# A nanobody against a Lar family restriction alleviation protein

The target, a Lar family restriction alleviation protein from Actinoplanes: MGSKRGMFLSALARSIEGGAAPCPMCGKGNLRLRYVADPMSRVGYLDAWCDNCFKGVHVSRASVPDGMRFTPFGDCGEGDVPNCTTVN

The starting nanobody, numbered sequentially along its chain: DVQLVESGGGLVNPGGSLRLSCAASGRTSSIKEMGWFRQAPGKEREFVVAIPSDGNPNDAVSLEGRFTISRDNAKNTVYLQINSLRPEDTAVYYCASARVIFLDEPYEPGAWQYWGQGTLVTVSS

A model of the two together, with the target as the first chain:
């Protein structure tokens, strides 16, 4: 048994790869995710959360997988995550 | 999918050296990073060192520099060189690879998607 963060990251990676990955904390919710990244490098941050218990992780540096949708820095997409404004 | 097979473990004397190998097969072009973990009896799996697929090594400073990672791209193989072996290095050593990258999480086993079965290193006391 890994840390709660590790269990969350493992479930998240499985979900990203197309598998079914129920929330490892509550067992009931689906994992949601949002990448915000630079379009050139595809590096940015990731927020992920359970849509039932609302526990989640923030990954400050992540590489967006090939083919995955993401929000470019300076643009706030729609979703459950609050508006993202890049401050430099 | 990716398969990882470790080899090179065995019984060694303190102060000795050992080189472990991890051969990758399957969808090896999807591999973005490879690394080594170890698990001593009764302990949690511990990050040792990692290297990106493009050849820029990331070194885990928590191990005293006795551990060196290298890669042979032609063989899809990474190596762990362990020098100045001590009894506390006794562990099962696991190779891991990642396609989904959480760049600031190399220490978390959950950040790695594919694992070998491990190779046992025993350092006599």
């Amino acid at each position: 048994m890994g840390s709660k963060r590790g269990m969350f990251l493992s479930a998240l990676a499985r979900s990203i790869e197309g598998g079914a990955a129920p929330c490892p904390m509550c067992g009931k919710g689906n994992l949601r995710l949002r990448y915000v990244a630079d379009p050139m490098s595809r590096v940015g941050y990731l927020d992920a959360w359970c849509d039932n218990c609302f526990k989640g992780v923030h990954v400050s540096r992540a590489s967006v997988p090939d083919g995955m949708r993401f929000t470019p820095f300076g643009d706030c997409g729609e979703g459950d995550v609050p508006n993202c404004t890049t401050v430099n | 999918d990716v398969q990882l097979v470790e080899s090179g473990g065995g019984l060694v004397n303190p102060g000795g050296s050992l080189r472990l190998s991890c051969a990758a097969s399957g969808r090896t072009s999807s591999i973005k990073e490879m690394g080594w973990f170890r698990q001593a009896p009764g302990k949690e799996r511990e990050f040792v060192v990692a290297i990106p697929s493009d050849g820029n090594p990331n070194d885990a400073v928590s191990l005293e520099g006795r551990f060196t990672i290298s890669r042979d791209n032609a063989k899809n193989t990474v190596y762990l060189q362990i020098n100045s072996l001590r009894p506390e290095d006794t562990a099962v050593y696991y190779c891991a690879s990642a396609r989904v990258i959480f760049l600031d999480e190399p220490y978390e086993p959950g950040a790695w998607q594919y694992w070998g079965q491990g190779t046992l290193v025993t350092v006599s006391s």

All structures and binding effects were predictions from computer-built interfaces, not measurements.

## Step 1: I101N + L103W + D104K + E105W

This variant was a far poorer predicted binder than the starting design, which remained the template. In the template's CDR3, I101 and L103 formed backbone hydrogen bonds with target S63 and R61, D104 lay against R61, and E105 paired with target R5. The variant had no reliable pose, though placing lysine beside an arginine may have been unfavorable.

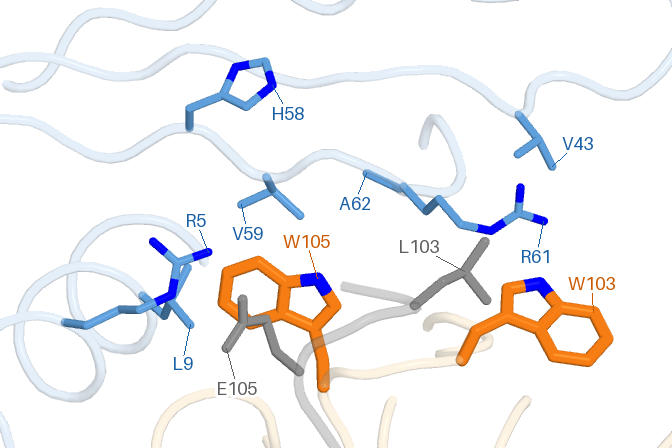
L103W + E105W laid onto the template's pose near target R5, L9 and R61, with old side chains gray, new ones orange and target residues blue. Dashes in these pictures mark polar contacts in a single prediction; the text counts only contacts that most of the models share.

## Step 2: K32M + L103W + Q113M + Y114H

Predicted binding was greatly reduced, and the placement became uncertain. Binder K32, in CDR1, had only grazed target D66, as Y114 had grazed E17, while Q113 rested on A13. L103 had been more engaged, packing against target V43, R61 and A62, where tryptophan may have been too bulky.

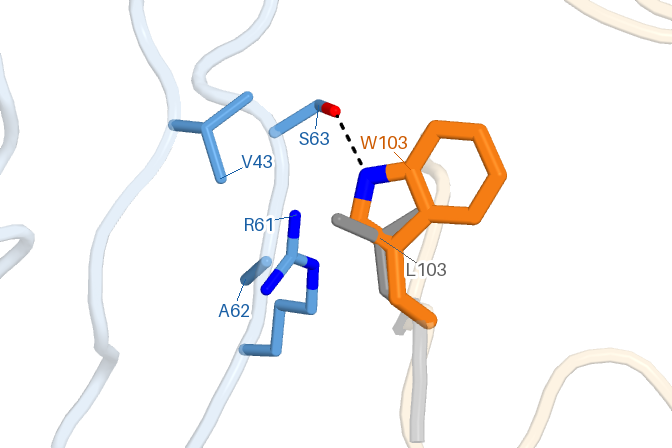
L103W beside target V43, R61, A62 and S63.

## Step 3: V100I + F102M + L103S + E108P

The variant scored far below the template. Binder V100 and F102 had covered nonpolar target residues, including A13 and I16, and E108 had hydrogen-bonded to target S3 and G6. No dependable pose emerged, but serine offers less packing surface than leucine, and proline cannot reproduce a glutamate's side-chain bonds.

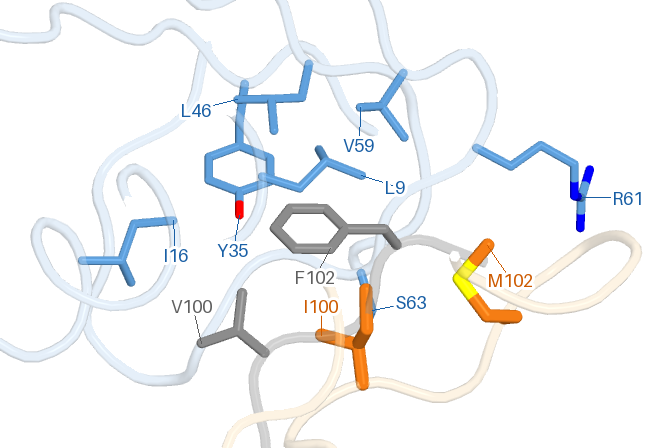
V100I + F102M laid onto the template's pose near target L9, I16, L46 and V59.

## Step 4: E108Q

This mutation was predicted to bind worse. Binder E108 had bonded to target S3 and the backbone of G6, at the beginning of a helix. Glutamine is similar in size but neutral, so the charge may have helped, although the variant could not be placed reliably.

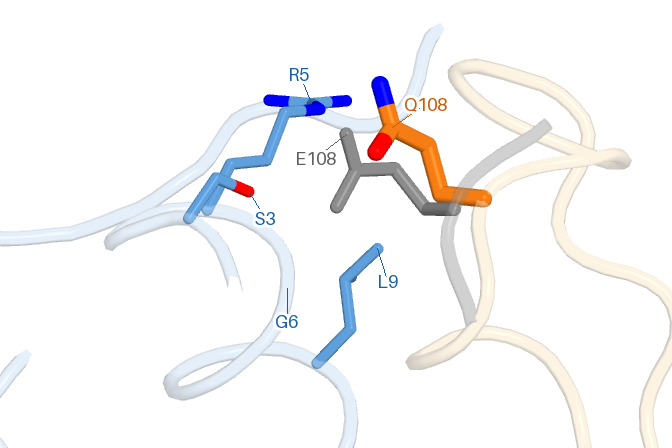
E108Q laid onto the template's pose beside target S3, R5 and G6.

## Step 5: K32R + E108Y + Y114K

The result was a poorer predicted binder with an unsettled pose. Binder K32 and Y114 had been marginal to the interface, which made the loss of E108's carboxylate near target S3 and G6 a plausible cause, consistent with step 4.

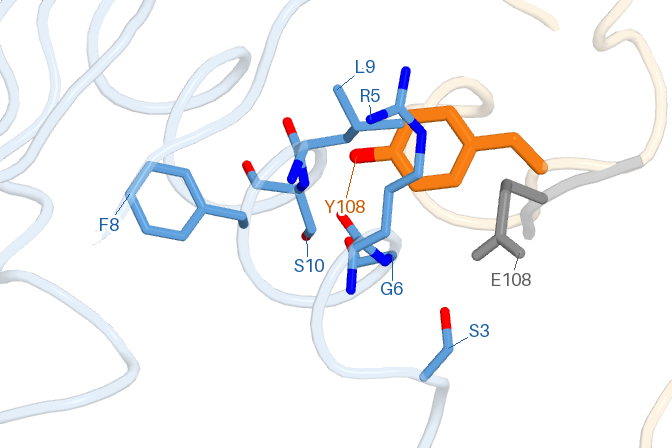
E108Y laid onto the template's pose near target S3, R5, G6 and S10.

## Step 6: Q113S

Predicted binding was reduced. Binder Q113 had packed against A13 on the target's helix, and the shorter serine may have given up that contact. No trustworthy pose was available to confirm this.

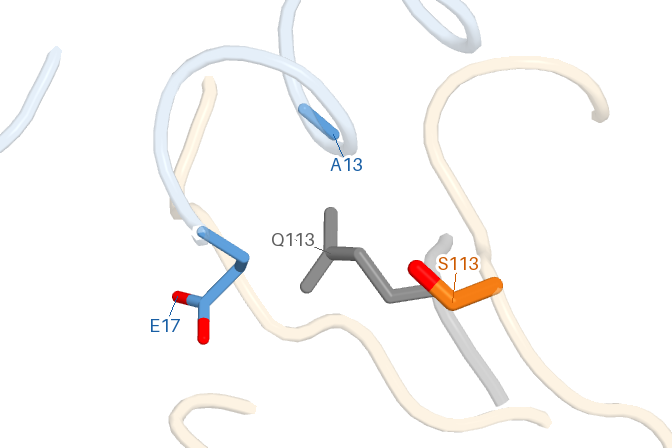
Q113S beside target A13 and E17.

## Step 7: R99Q + I101V + F102L

This combination was predicted to bind much worse and lacked a clear pose. Binder R99 had formed a salt bridge with target E17, which glutamine cannot make. F102 had lain among target L9, L12, A13, L46 and V59, a hydrophobic pocket that leucine might fill less completely.

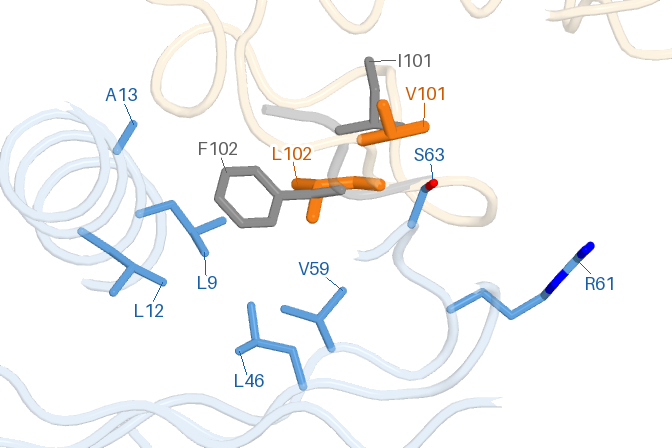
F102L + I101V near target L9, L12, L46, V59 and S63.

## Step 8: F102I + D104L + G110L

The variant scored below the template, with its position in doubt. It replaced the binder's pocket-filling ring and the acid next to target R61. G110 had also formed a backbone hydrogen bond with target S10, a close approach that a leucine side chain could obstruct.

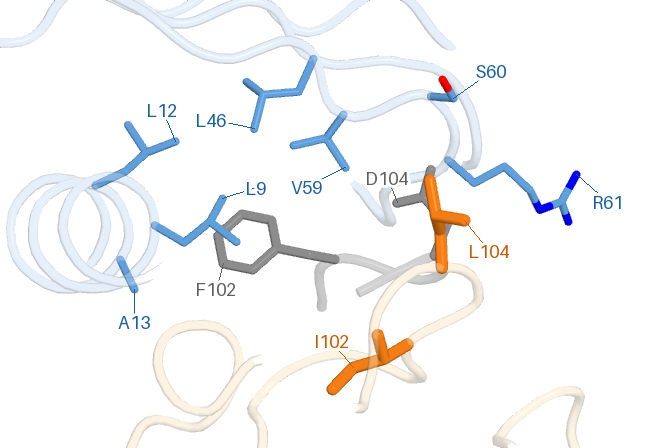
F102I + D104L laid onto the template's pose near target L9, L46, V59 and R61.

## Step 9: E105Y

Predicted binding was essentially unchanged, so the template stayed. Tyrosine gave up the salt bridge to target R5, but packed against R5, L9 and V59 and hydrogen-bonded to the backbone of H58. Binder E108 now paired with R5, D104 reached target S60, and L103 lost touch with target V43. The gains and losses apparently balanced, suggesting that position 105 did not need a charge.

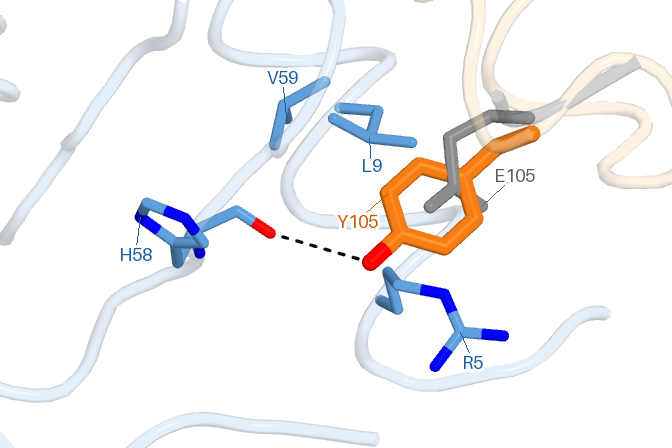
E105Y among target R5, L9, H58 and V59.

## Step 10: F102L + G110M + Y114D

This was a poorer predicted binder, and its contacts could not be established. As in step 8, the binder lost both the F102 ring and the compact glycine beside target S10. Y114D also put an acid near target E17, where repulsion was possible.

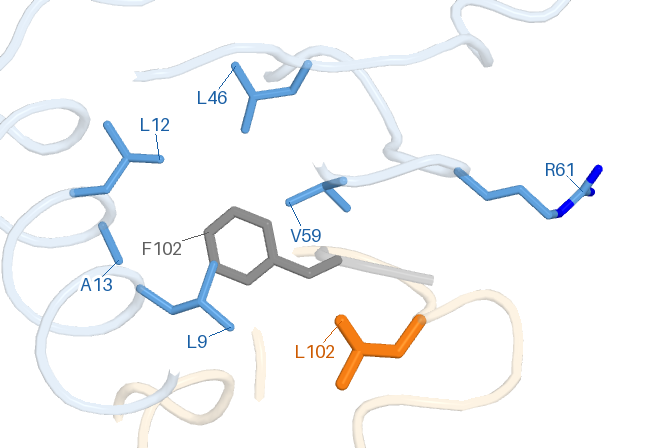
F102L laid onto the template's pose among target L9, L12, L46 and V59.

## Step 11: R99N + D104M + Y114G

Predicted binding fell steeply, and no credible pose was found. The mutations removed binder R99's salt bridge with target E17, the negative charge beside target R61, and a ring that had brushed E17. Poorer charge matching was one possible explanation.

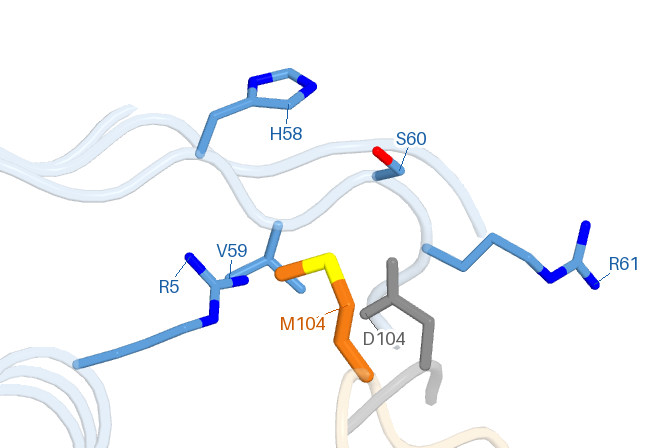
D104M laid onto the template's pose near target V59, S60 and R61.

## Step 12: D54N + I101V + L103F + E105F

The variant scored above the template and replaced it. Binder F103 kept the backbone bond to target R61 and packed along R61, A62 and S63. F105 traded the salt bridge for packing on target R5, L9 and V59, while D104 shifted from R61 to V59 and S60, hydrogen-bonding to the latter.

Binder V101 lost the backbone bond to target S63, and N54, in CDR2, had no steady contact. The rings plausibly improved coverage of nonpolar surface, although no mutation was tested alone.

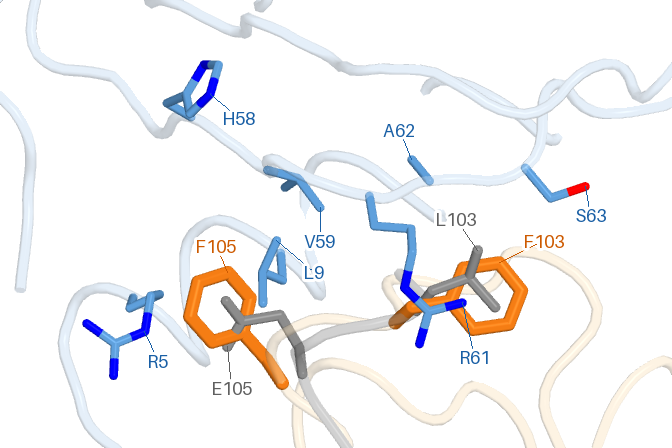
L103F + E105F against target R5, L9, V59, R61 and A62.

## Step 13: Y107F + A111I + Q113S

Predicted binding was improved, and all three mutations entered the template. Binder I111 packed on target L9, which alanine had hardly reached, and S113 hydrogen-bonded to target E17. F107 lost the tyrosine's bond to target R5.

Elsewhere in the binder, V101 regained the backbone bond to target S63, F102 exchanged target A13 for I16, and R99 lost its salt bridge. Q113S alone had scored lower in step 6, so its effect either depended on its neighbors or was outweighed here.

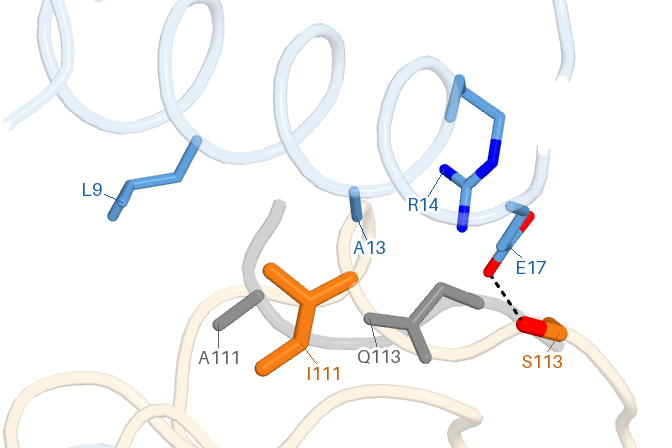
A111I + Q113S near target L9, A13, R14 and E17.

## Step 14: D59N + F102Y + F103S + G110N

This variant was a much poorer predicted binder, with no dependable pose. Binder D59, in CDR2, had formed a salt bridge with target R61, and the G110 backbone had bonded to target S10 and R14. Besides disturbing these sites, the mutations brought a hydroxyl to the hydrophobic pocket and removed the ring covering target R61 and A62.

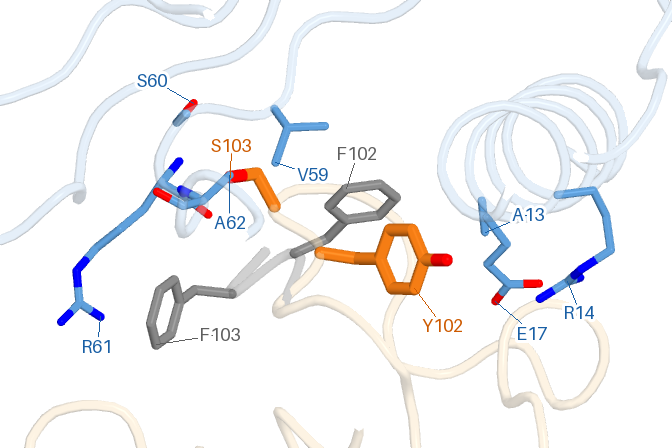
F102Y + F103S laid onto the template's pose near target A13, V59, R61 and A62.

## Step 15: F102M + I111V + S113A

The combination scored far below the template and could not be positioned with confidence. Flexible methionine replaced the binder's rigid pocket ring, valine shortened the side chain touching target L9, and alanine removed the hydroxyl bonded to target E17. Each could have contributed.

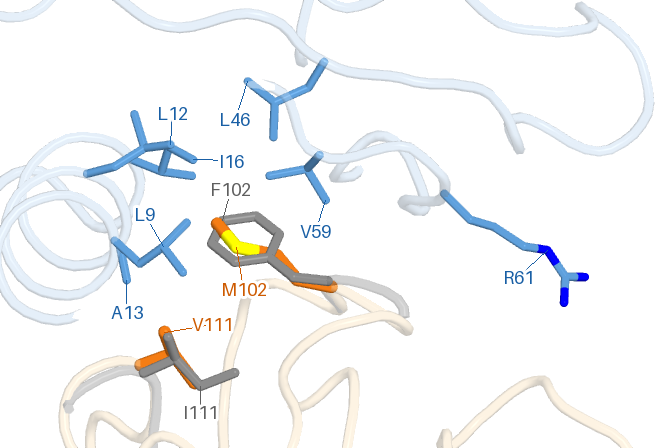
F102M + I111V near target L9, L12, I16, L46 and V59.

## Step 16: W112Y

This mutation gave a better predicted binder and was carried forward. Both rings only skimmed target R14, so direct contact did not explain the gain. However, the binder's I111 backbone and S113 gained hydrogen bonds to R14, while E108 stopped packing on target G6. The smaller ring may have let the loop settle differently against the helix.

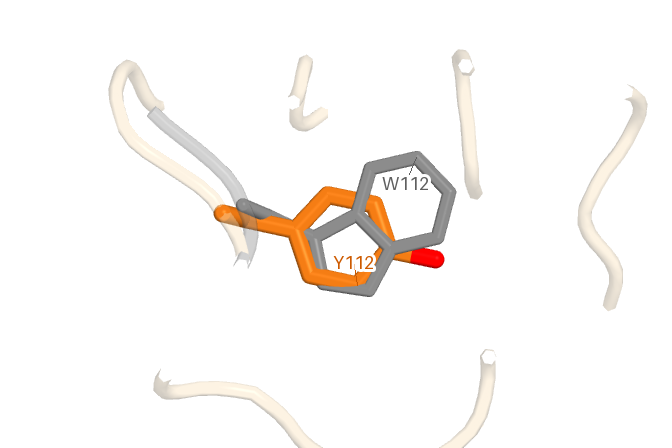
W112Y, with no target residue close enough to be drawn.

## Step 17: N56R + N58Y + P106V

The variant was predicted to bind better and became the template. In the binder's CDR2, Y58 hydrogen-bonded to target R61, which the shorter asparagine had not steadily reached, and N54 gained a bond to target S63. Binder R56 and V106 made no lasting contact, and I111 left target L9. Closer engagement of CDR2 was a plausible source of the gain.

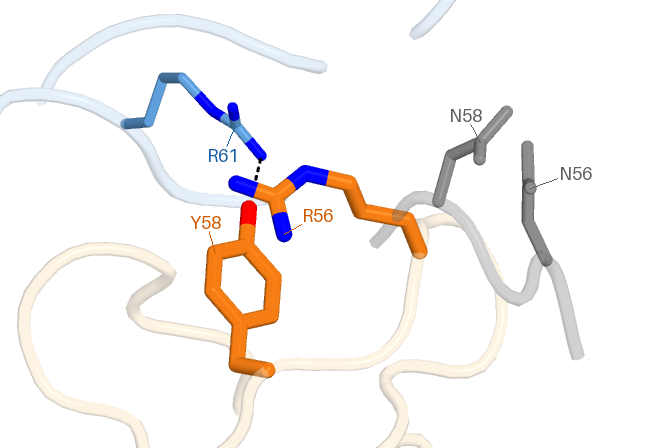
N58Y + N56R near target R61, with the old binder laid onto the new pose.

## Step 18: V100I + F103W + I111A + Y112L

Predicted binding was sharply reduced, and the template was kept. Binder V100 had packed on target A13 and I16, and F103 on V43, R61 and A62, so larger side chains may have crowded either site. Changing I111 and Y112 could also have unsettled the loop beside target R14. The pose was too uncertain to distinguish these possibilities.

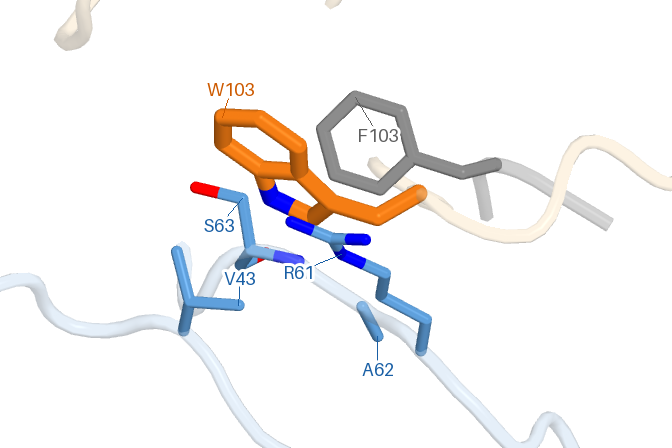
F103W beside target V43, R61, A62 and S63.

## The final design

The best design came from step 17 and held the mutations of steps 12, 13, 16 and 17. It was a far better predicted binder than the starting nanobody, with a confidently modelled interface.

Its sequence: DVQLVESGGGLVNPGGSLRLSCAASGRTSSIKEMGWFRQAPGKEREFVVAIPSNGRPYDAVSLEGRFTISRDNAKNTVYLQINSLRPEDTAVYYCASARVVFFDFVFEPGIYSYWGQGTLVTVSS

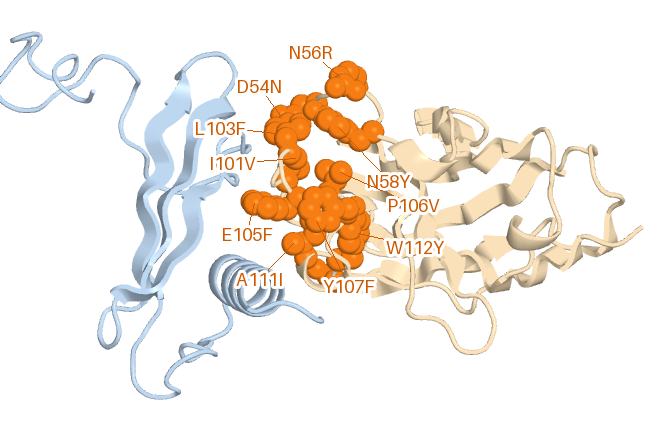
The final complex, with the target pale blue, the binder pale orange and side chains that differ from the start as orange spheres.

## What the predictions favor

The predictions favored a hydrophobic CDR3 core. Binder F102 filled the pocket of target L9, L12, I16, L46 and V59, flanked by V100 on A13 and I16, F103 on V43, R61 and A62, and an aromatic ring at 105 on R5, L9 and V59.

Polar contacts surrounded this core. The backbones of binder V101 and F103 paired with target S63 and R61, and D104 bonded to S60 and the R61 backbone. Along the target's helix, binder G110 met S10 and R14, the I111 backbone met R14, and S113 and R99 met E17. Tyrosine was preferred to tryptophan at binder position 112. Outside CDR3, binder N54 and Y58 hydrogen-bonded to target S63 and R61, and K32 formed a salt bridge with target D66.

The predictions argued against replacing binder F102, R99 or G110, and against tryptophan or serine at 103, although these changes were always tested alongside others. Replacing E108 was also unfavorable in the starting design, even though it was not among the final design's main contacts.